The starting design was a nanobody that sat against the β-strands of an Sm domain-containing protein from Triparma laevis. All binding effects described here were inferred from computed structures, and neither the structures nor the effects were measured.

Target sequence: MSELTEKKPESTEEPMKEDDTSLTPSKFLHTILGRPVSVSLSTSTEYKGILSCLDGYMNIAMEQCEEYEGGQLKSKFGDVFIRGNNVMYIATEKKMK

Starting nanobody: QVQLVESGGGSVQAGGSLRLSCAASGYTFSTHASGWFRQAPGKEREGVAALNPVFGRTYYADSVKGRFTVSLDNAKNTVYLQMNSLKPEDTALYYCAAEGGGDVVNALRGGYDYWGQGTQVTVSA

Here is the predicted structure of the unmutated complex.
């Protein structure tokens, strides 16, 4: 359940079960790897950056991470690790960059 | 209680190698991020290397890439920093740091809950 980081360059497919075309939570999480995301924690702090790793426990690694509090940039962190038990949600950012 | 004890520091000439160890008691490295930091006299503490065992990711400051390697021995519950091709500017007090139950760990900047007392590394020209 936690191989999101190593699957991209090596596409050794496992046989699909019978989940036809349904987008499971696990499949959705794989589609956002490498994309700009916003991670909201239970403490009302938001972290924005490039999602590099994600597992089934919602543990997260991000690059170019910035910390926001109350909508204001508080800190520039770079590479961070966020423990999944504190994550409220992950959202993709609509970014034109 | 959680204790981190660094060892392996010492004096070496430029170009030499040292291996630092960080042994933990009351703590298990295998599922938590840890890292190495250093502080030279008159300078701010800076991140050197970090390891996230959940994703198998390692991180290095640009100044040490290619020369330093961080690793984990789960059986000994010990994190290592192998330092090769040492330079005088690597002279510093080196600290082991480990995450606890905090929200966010910044791999090379901080957010670690447990810190060792440090081991001195001195590199002469």
């Amino acid at each position: 359940m936690s191989e999101l980081t190593e699957k991209k360059p090596e596409s050794t497919e496992e046989p699909m079960k019978e989940d036809d075309t349904s987008l499971t939570p696990s499949k959705f999480l794989h589609t956002i790897l490498g994309r700009p995301v916003s991670v909201s924690l239970s403490t009302s702090t938001e972290y924005k950056g490039i999602l590099s790793c994600l597992d089934g426990y919602m543990n997260i690694a991000m690059e170019q991470c910035e910390e926001y509090e109350g909508g204001q940039l508080k800190s520039k962190f770079g590479d961070v690790f966020i423990r999944g038990n504190n994550v409220m949600y992950i959202a993709t950012e609509k970014k034109m960059k | 209680q959680v204790q981190l004890v660094e060892s392996g520091g010492g004096s070496v000439q430029a170009g030499g190698s040292l291996r630092l160890s960080c042994a933990a008691s009351g703590y298990t490295f295998s599922t938590h991020a840890s890292g190495w930091f250093r502080q030279a006299p008159g300078k701010e503490r800076e991140g050197v290397a970090a390891l996230n065992p959940v994703f198998g990711r390692t991180y290095y400051a640009d100044s040490v890439k290619g020369r330093f390697t961080v690793s984990l021995d789960n059986a000994k519950n010990t994190v290592y920093l192998q330092m090769n091709s040492l330079k005088p500017e690597d002279t510093a007090l080196y600290y082991c740091a480990a995450e606890g139950g905090g929200d966010v760990v910044n791999a090379l900047r901080g957010g670690y809950d447990y810190w060792g007392q440090g081991t001195q590394v001195t590199v002469s020209a």

Residues were numbered sequentially along each chain, not by an antibody scheme. The nanobody's CDR3 loop ran alongside target residues Asp79 to Arg83, pairing with them through backbone hydrogen bonds. CDR2 covered the neighbouring strands around target Cys53 and Ala61, while CDR1 reached target Arg83. Each mutant carried one swap in the nanobody and was compared with the parent sequence, meaning the best design up to that point.

Swapping asparagine 52 to lysine in CDR2 made predicted affinity much lower. Asn52 had rested against target Phe81, and the mutant could not be placed reliably. A long, charged side chain was probably hard to accommodate beside that aromatic ring.

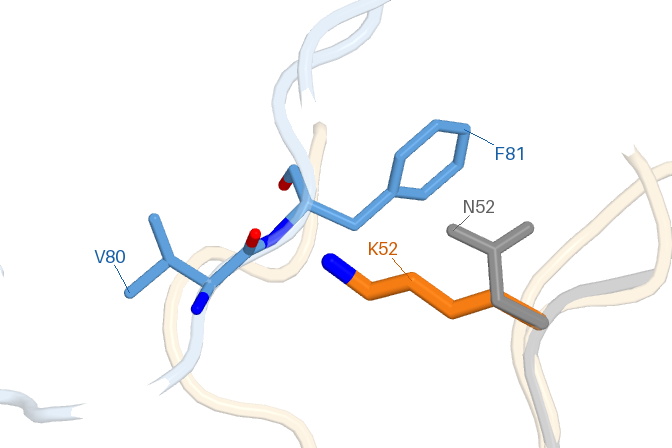
Asparagine 52 to lysine, overlaid on the parent's pose near Val80 and Phe81, with the old side chain gray, the new one orange and target residues blue. Only one of the repeated predictions is pictured each time, with dashes for its possible hydrogen bonds; the text goes by what most predictions agree on, which may be fewer bonds.

Changing histidine 32 to aspartate in CDR1 was expected to reduce affinity. His32 had only grazed target Arg83, and the mutant's binding mode was uncertain. An acid near an arginine might have seemed favorable, and the contacts did not explain the loss.

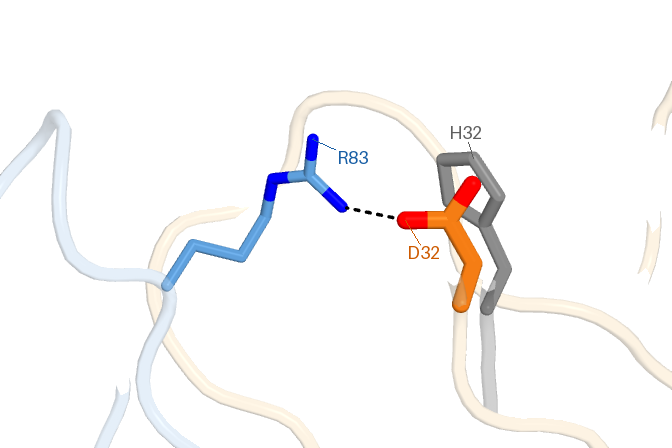
Histidine 32 to aspartate, with target Arg83.

With phenylalanine 55 changed to tyrosine in CDR2, predicted affinity was far lower. Phe55 had lain against target Cys53, Leu54, Asp55, Asn59, Ile60, Ala61 and Phe81. No dependable pose emerged for the mutant, perhaps because this patch offered the added hydroxyl neither room nor a partner.

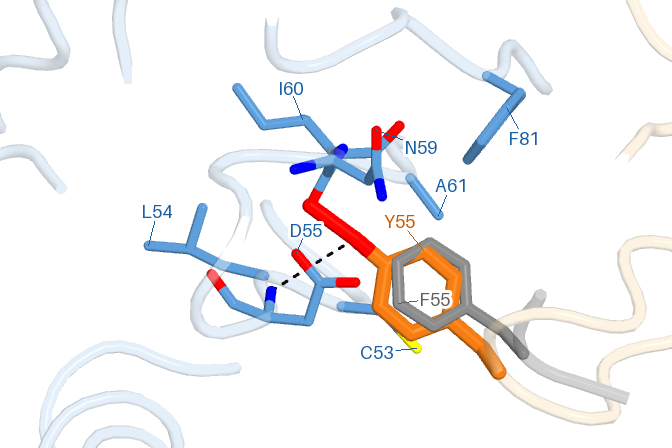
Phenylalanine 55 to tyrosine, with target Cys53, Asp55, Ile60, Ala61 and Phe81.

Predicted affinity was lower when tyrosine 59 was changed to tryptophan, also in CDR2. Tyr59 had leaned on target Asp79, and the mutant's placement was unresolved. The indole added bulk and removed a hydroxyl, which may have made it a poorer neighbour for the acid.

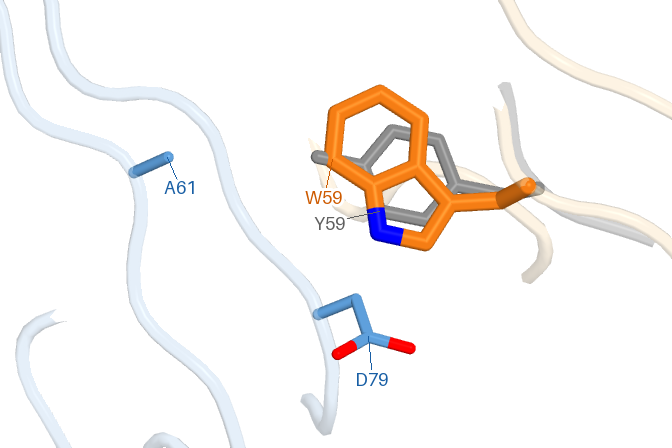
Tyrosine 59 to tryptophan, with target Ala61 and Asp79.

The swap of glutamate 99 to aspartate in CDR3 was expected to reduce affinity. Glu99 had touched target Phe81 and formed a salt bridge with target Arg83, whereas the mutant lacked a reliable pose. Aspartate kept the charge but was one methylene shorter, suggesting that reach mattered.

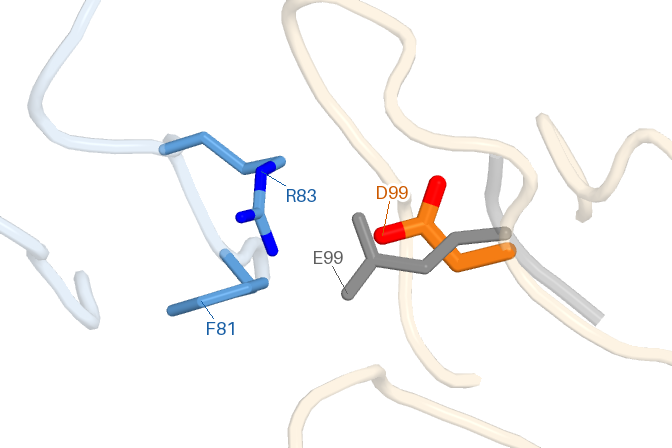
Glutamate 99 to aspartate, with target Phe81 and Arg83.

Changing phenylalanine 55 to asparagine was expected to reduce affinity sharply. The ring's broad contact around target Cys53 and Ala61 gave way to an uncertain pose. A small polar amide was presumably a poor substitute for a hydrophobic surface there.

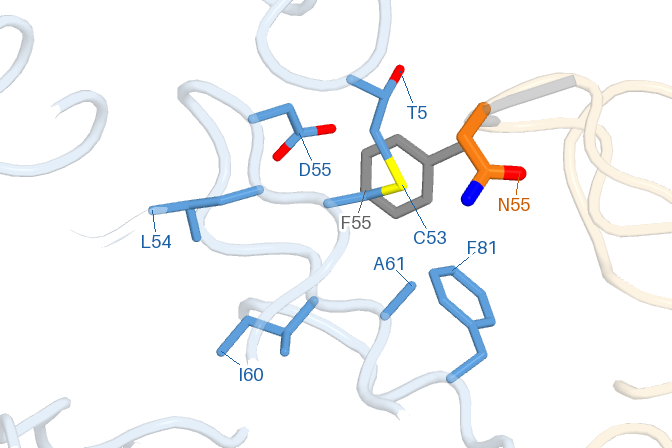
Phenylalanine 55 to asparagine, overlaid on the parent's pose, with target Cys53, Leu54, Ile60, Ala61 and Phe81.

For tyrosine 59 to serine, predicted affinity was essentially unchanged. Ser59 stayed in contact with target Asp79 and added a hydrogen bond to it, which may have offset the loss of the ring. The parent sequence kept its tyrosine.

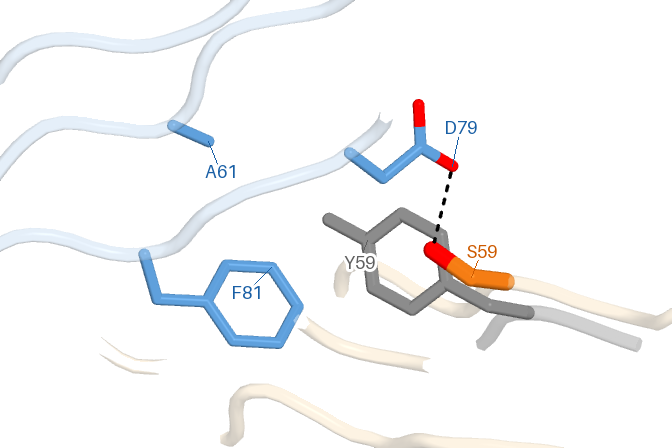
Tyrosine 59 to serine, with target Ala61, Asp79 and Phe81.

The phenylalanine 55 to lysine mutant had much lower predicted affinity. It could not be positioned with confidence on the patch Phe55 had covered. Although target Asp55 lay nearby, partly burying a charge probably cost more than any attraction could repay.

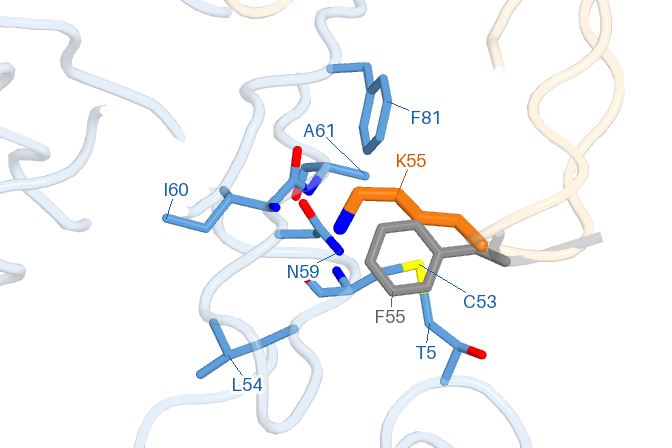
Phenylalanine 55 to lysine, overlaid on the parent's pose, with target Cys53, Asn59, Ile60, Ala61 and Phe81.

Swapping tyrosine 59 to phenylalanine gave lower predicted affinity. Only the hydroxyl was removed, yet the pose that had held this residue against target Asp79 became uncertain. Together with the tryptophan and serine results, this suggested that a hydroxyl mattered more here than a ring.

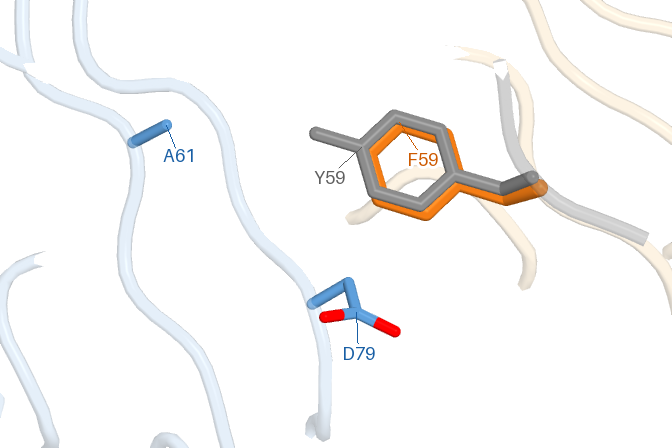
Tyrosine 59 to phenylalanine, with target Ala61 and Asp79.

Changing phenylalanine 55 to leucine was expected to enhance affinity. Leu55 retained contact with target Cys53, Asp55, Asn59, Ile60 and Ala61 but gave up Leu54 and Phe81. Elsewhere in the nanobody, Arg57 reached target Phe81, and Tyr59 met target Glu63 and hydrogen-bonded to target Ser52. A smaller side chain that remained nonpolar may have let CDR2 settle more closely. Leu55 entered the parent sequence.

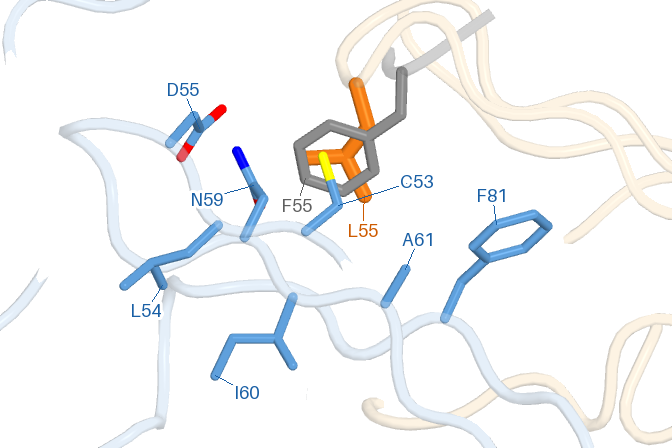
Phenylalanine 55 to leucine, with target Cys53, Asp55, Asn59, Ile60, Ala61 and Phe81.

Predicted affinity was lower for aspartate 103 to serine in CDR3. Ser103 preserved both the backbone pairing with target Arg83 and the hydrogen bond to target Asn86, but no longer reached target Leu41. New contacts from nanobody Leu55 to target Leu54 and from nanobody Arg57 to target Cys53 evidently did not compensate. Losing a negative charge near Arg83 may also have contributed.

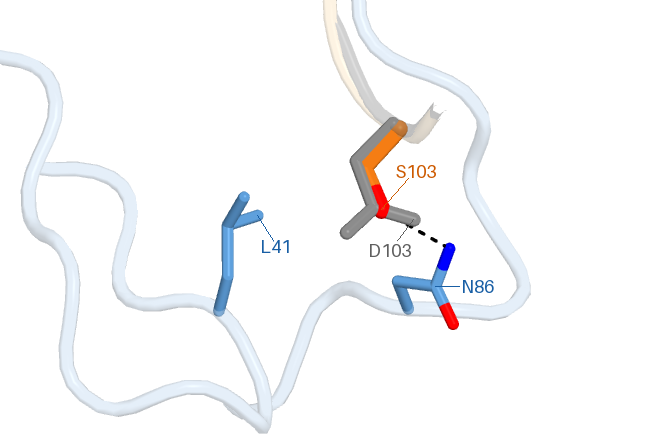
Aspartate 103 to serine, with target Leu41 and Asn86.

The swap of arginine 109 to proline in CDR3 was expected to reduce affinity greatly. Arg109 had made only glancing contact with target Phe77, yet the mutant had no trustworthy pose. Proline restricts the backbone and lacks an amide hydrogen, so it may have distorted the loop that paired with the target.

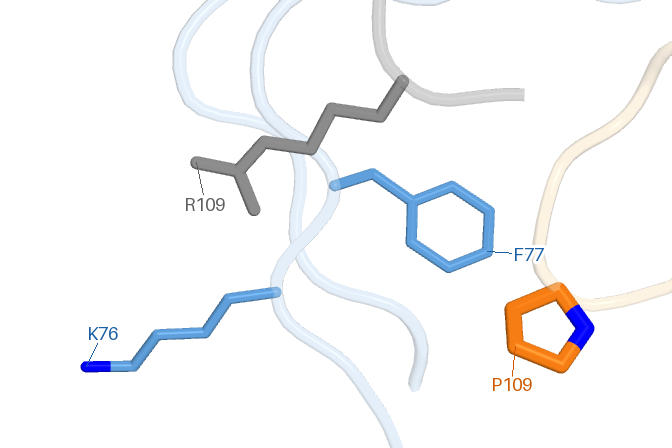
Arginine 109 to proline, overlaid on the parent's pose, with target Lys76 and Phe77.

With alanine 107 changed to isoleucine in CDR3, predicted affinity was higher. Ile107 kept alanine's backbone hydrogen bond to target Asp79 and its contacts with Asp79 and Phe81, and also reached target Val80. Its branched, nonpolar side chain plausibly filled more space while favoring an extended backbone.

Neighbouring contacts rearranged as well. Nanobody Val54 and Leu55 took over from Ala33 and Arg57 against target Phe81, Val54 also met target Asn59, and Tyr59 lost its hydrogen bond to target Ser52. Ile107 joined Leu55 in the parent sequence.

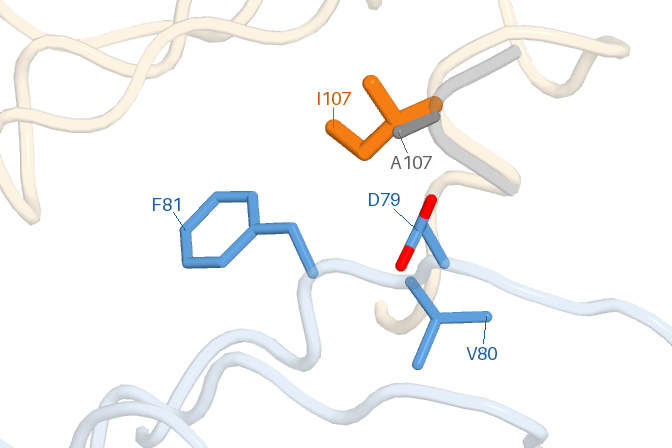
Alanine 107 to isoleucine, with target Asp79, Val80 and Phe81.

Changing valine 105 to methionine in CDR3 left predicted affinity far lower. Val105 had lain against target Phe81 and paired with its backbone. In the mutant the nanobody shifted, Met105 merely brushed target Met58, and nanobody Asp103 lost contact with target Leu41. The longer, unbranched side chain probably did not fit in the middle of the paired segment.

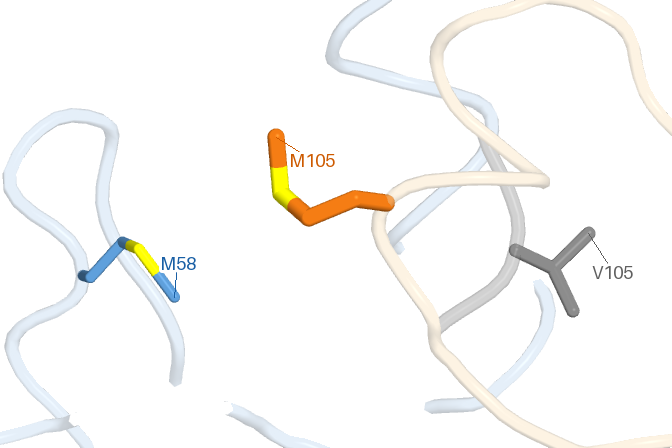
Valine 105 to methionine, with the parent nanobody overlaid on the new pose, near target Met58.

The valine 104 to leucine mutant, also in CDR3, had about the same predicted affinity as the parent sequence. Both side chains nestled among target Tyr47, Phe77, Val80 and Ile82. This hydrophobic cluster apparently tolerated an extra carbon without rewarding it, and valine was retained.

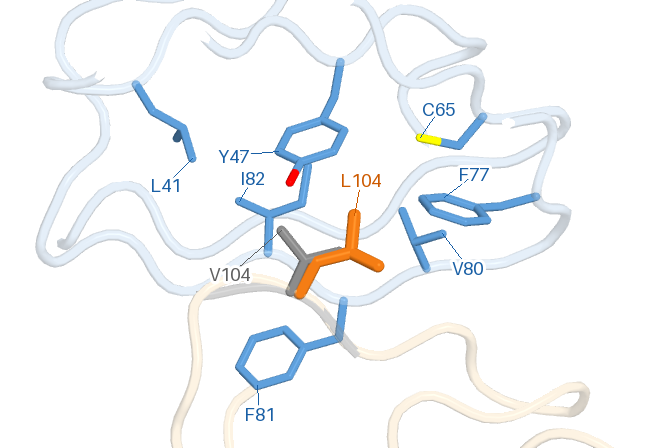
Valine 104 to leucine, with target Tyr47, Phe77, Val80 and Ile82.

Swapping alanine 33 to valine in CDR1 was expected to enhance affinity. Ala33 had scarcely reached target Phe81, whereas Val33 rested against it, probably closing a small gap. The backbone of nanobody Gly101 gained a hydrogen bond to target Arg83, while nanobody Ile107 lost contact with Phe81. Val33 was carried forward.

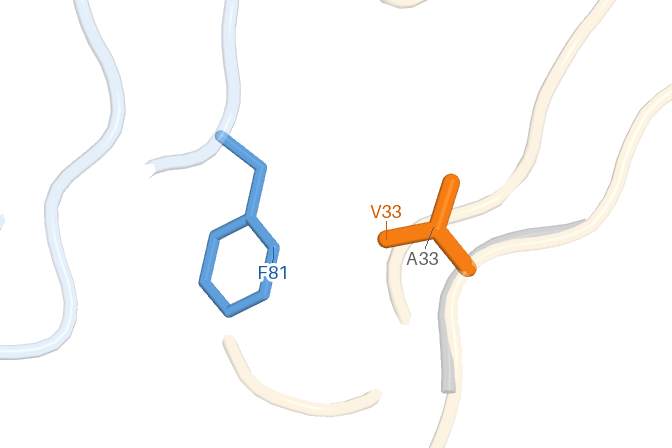
Alanine 33 to valine, with target Phe81.

The best design overall combined phenylalanine 55 to leucine, alanine 107 to isoleucine and alanine 33 to valine. Its interface was modelled with confidence, and its predicted affinity was much higher than that of the starting nanobody.

Final nanobody: QVQLVESGGGSVQAGGSLRLSCAASGYTFSTHVSGWFRQAPGKEREGVAALNPVLGRTYYADSVKGRFTVSLDNAKNTVYLQMNSLKPEDTALYYCAAEGGGDVVNILRGGYDYWGQGTQVTVSA

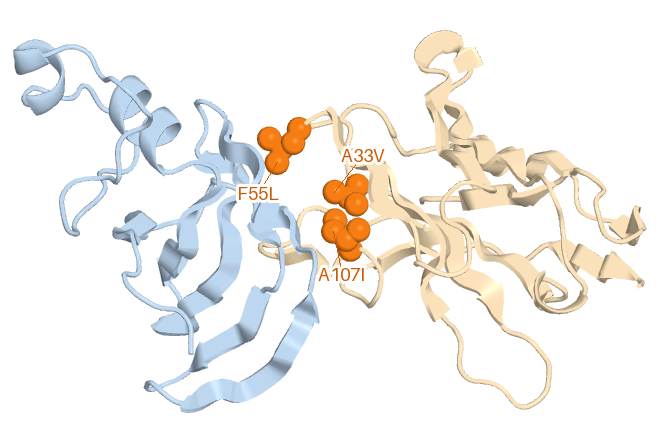
The whole final complex, with the target pale blue, the nanobody pale orange and the side chains that differ from the start as orange spheres.

The predictions favored a binder that paired its CDR3 backbone with target Asp79, Phe81 and Arg83 through positions 107, 105 and 103, and that surrounded Phe81 with compact side chains. Modest aliphatic residues suited the nonpolar surfaces: valine at binder positions 33 and 105, leucine at 55, isoleucine at 107, and valine or leucine at 104. At the polar sites, the predictions preferred glutamate at 99 to reach target Arg83, aspartate at 103 beside target Asn86, and a hydroxyl-bearing residue at 59 near target Asp79.

They argued most strongly against polar or charged groups at binder position 55, long side chains at 52 or 105, and proline at 109. Aspartate at 32 or 99, serine at 103, and rings without a hydroxyl at 59 were also disfavored.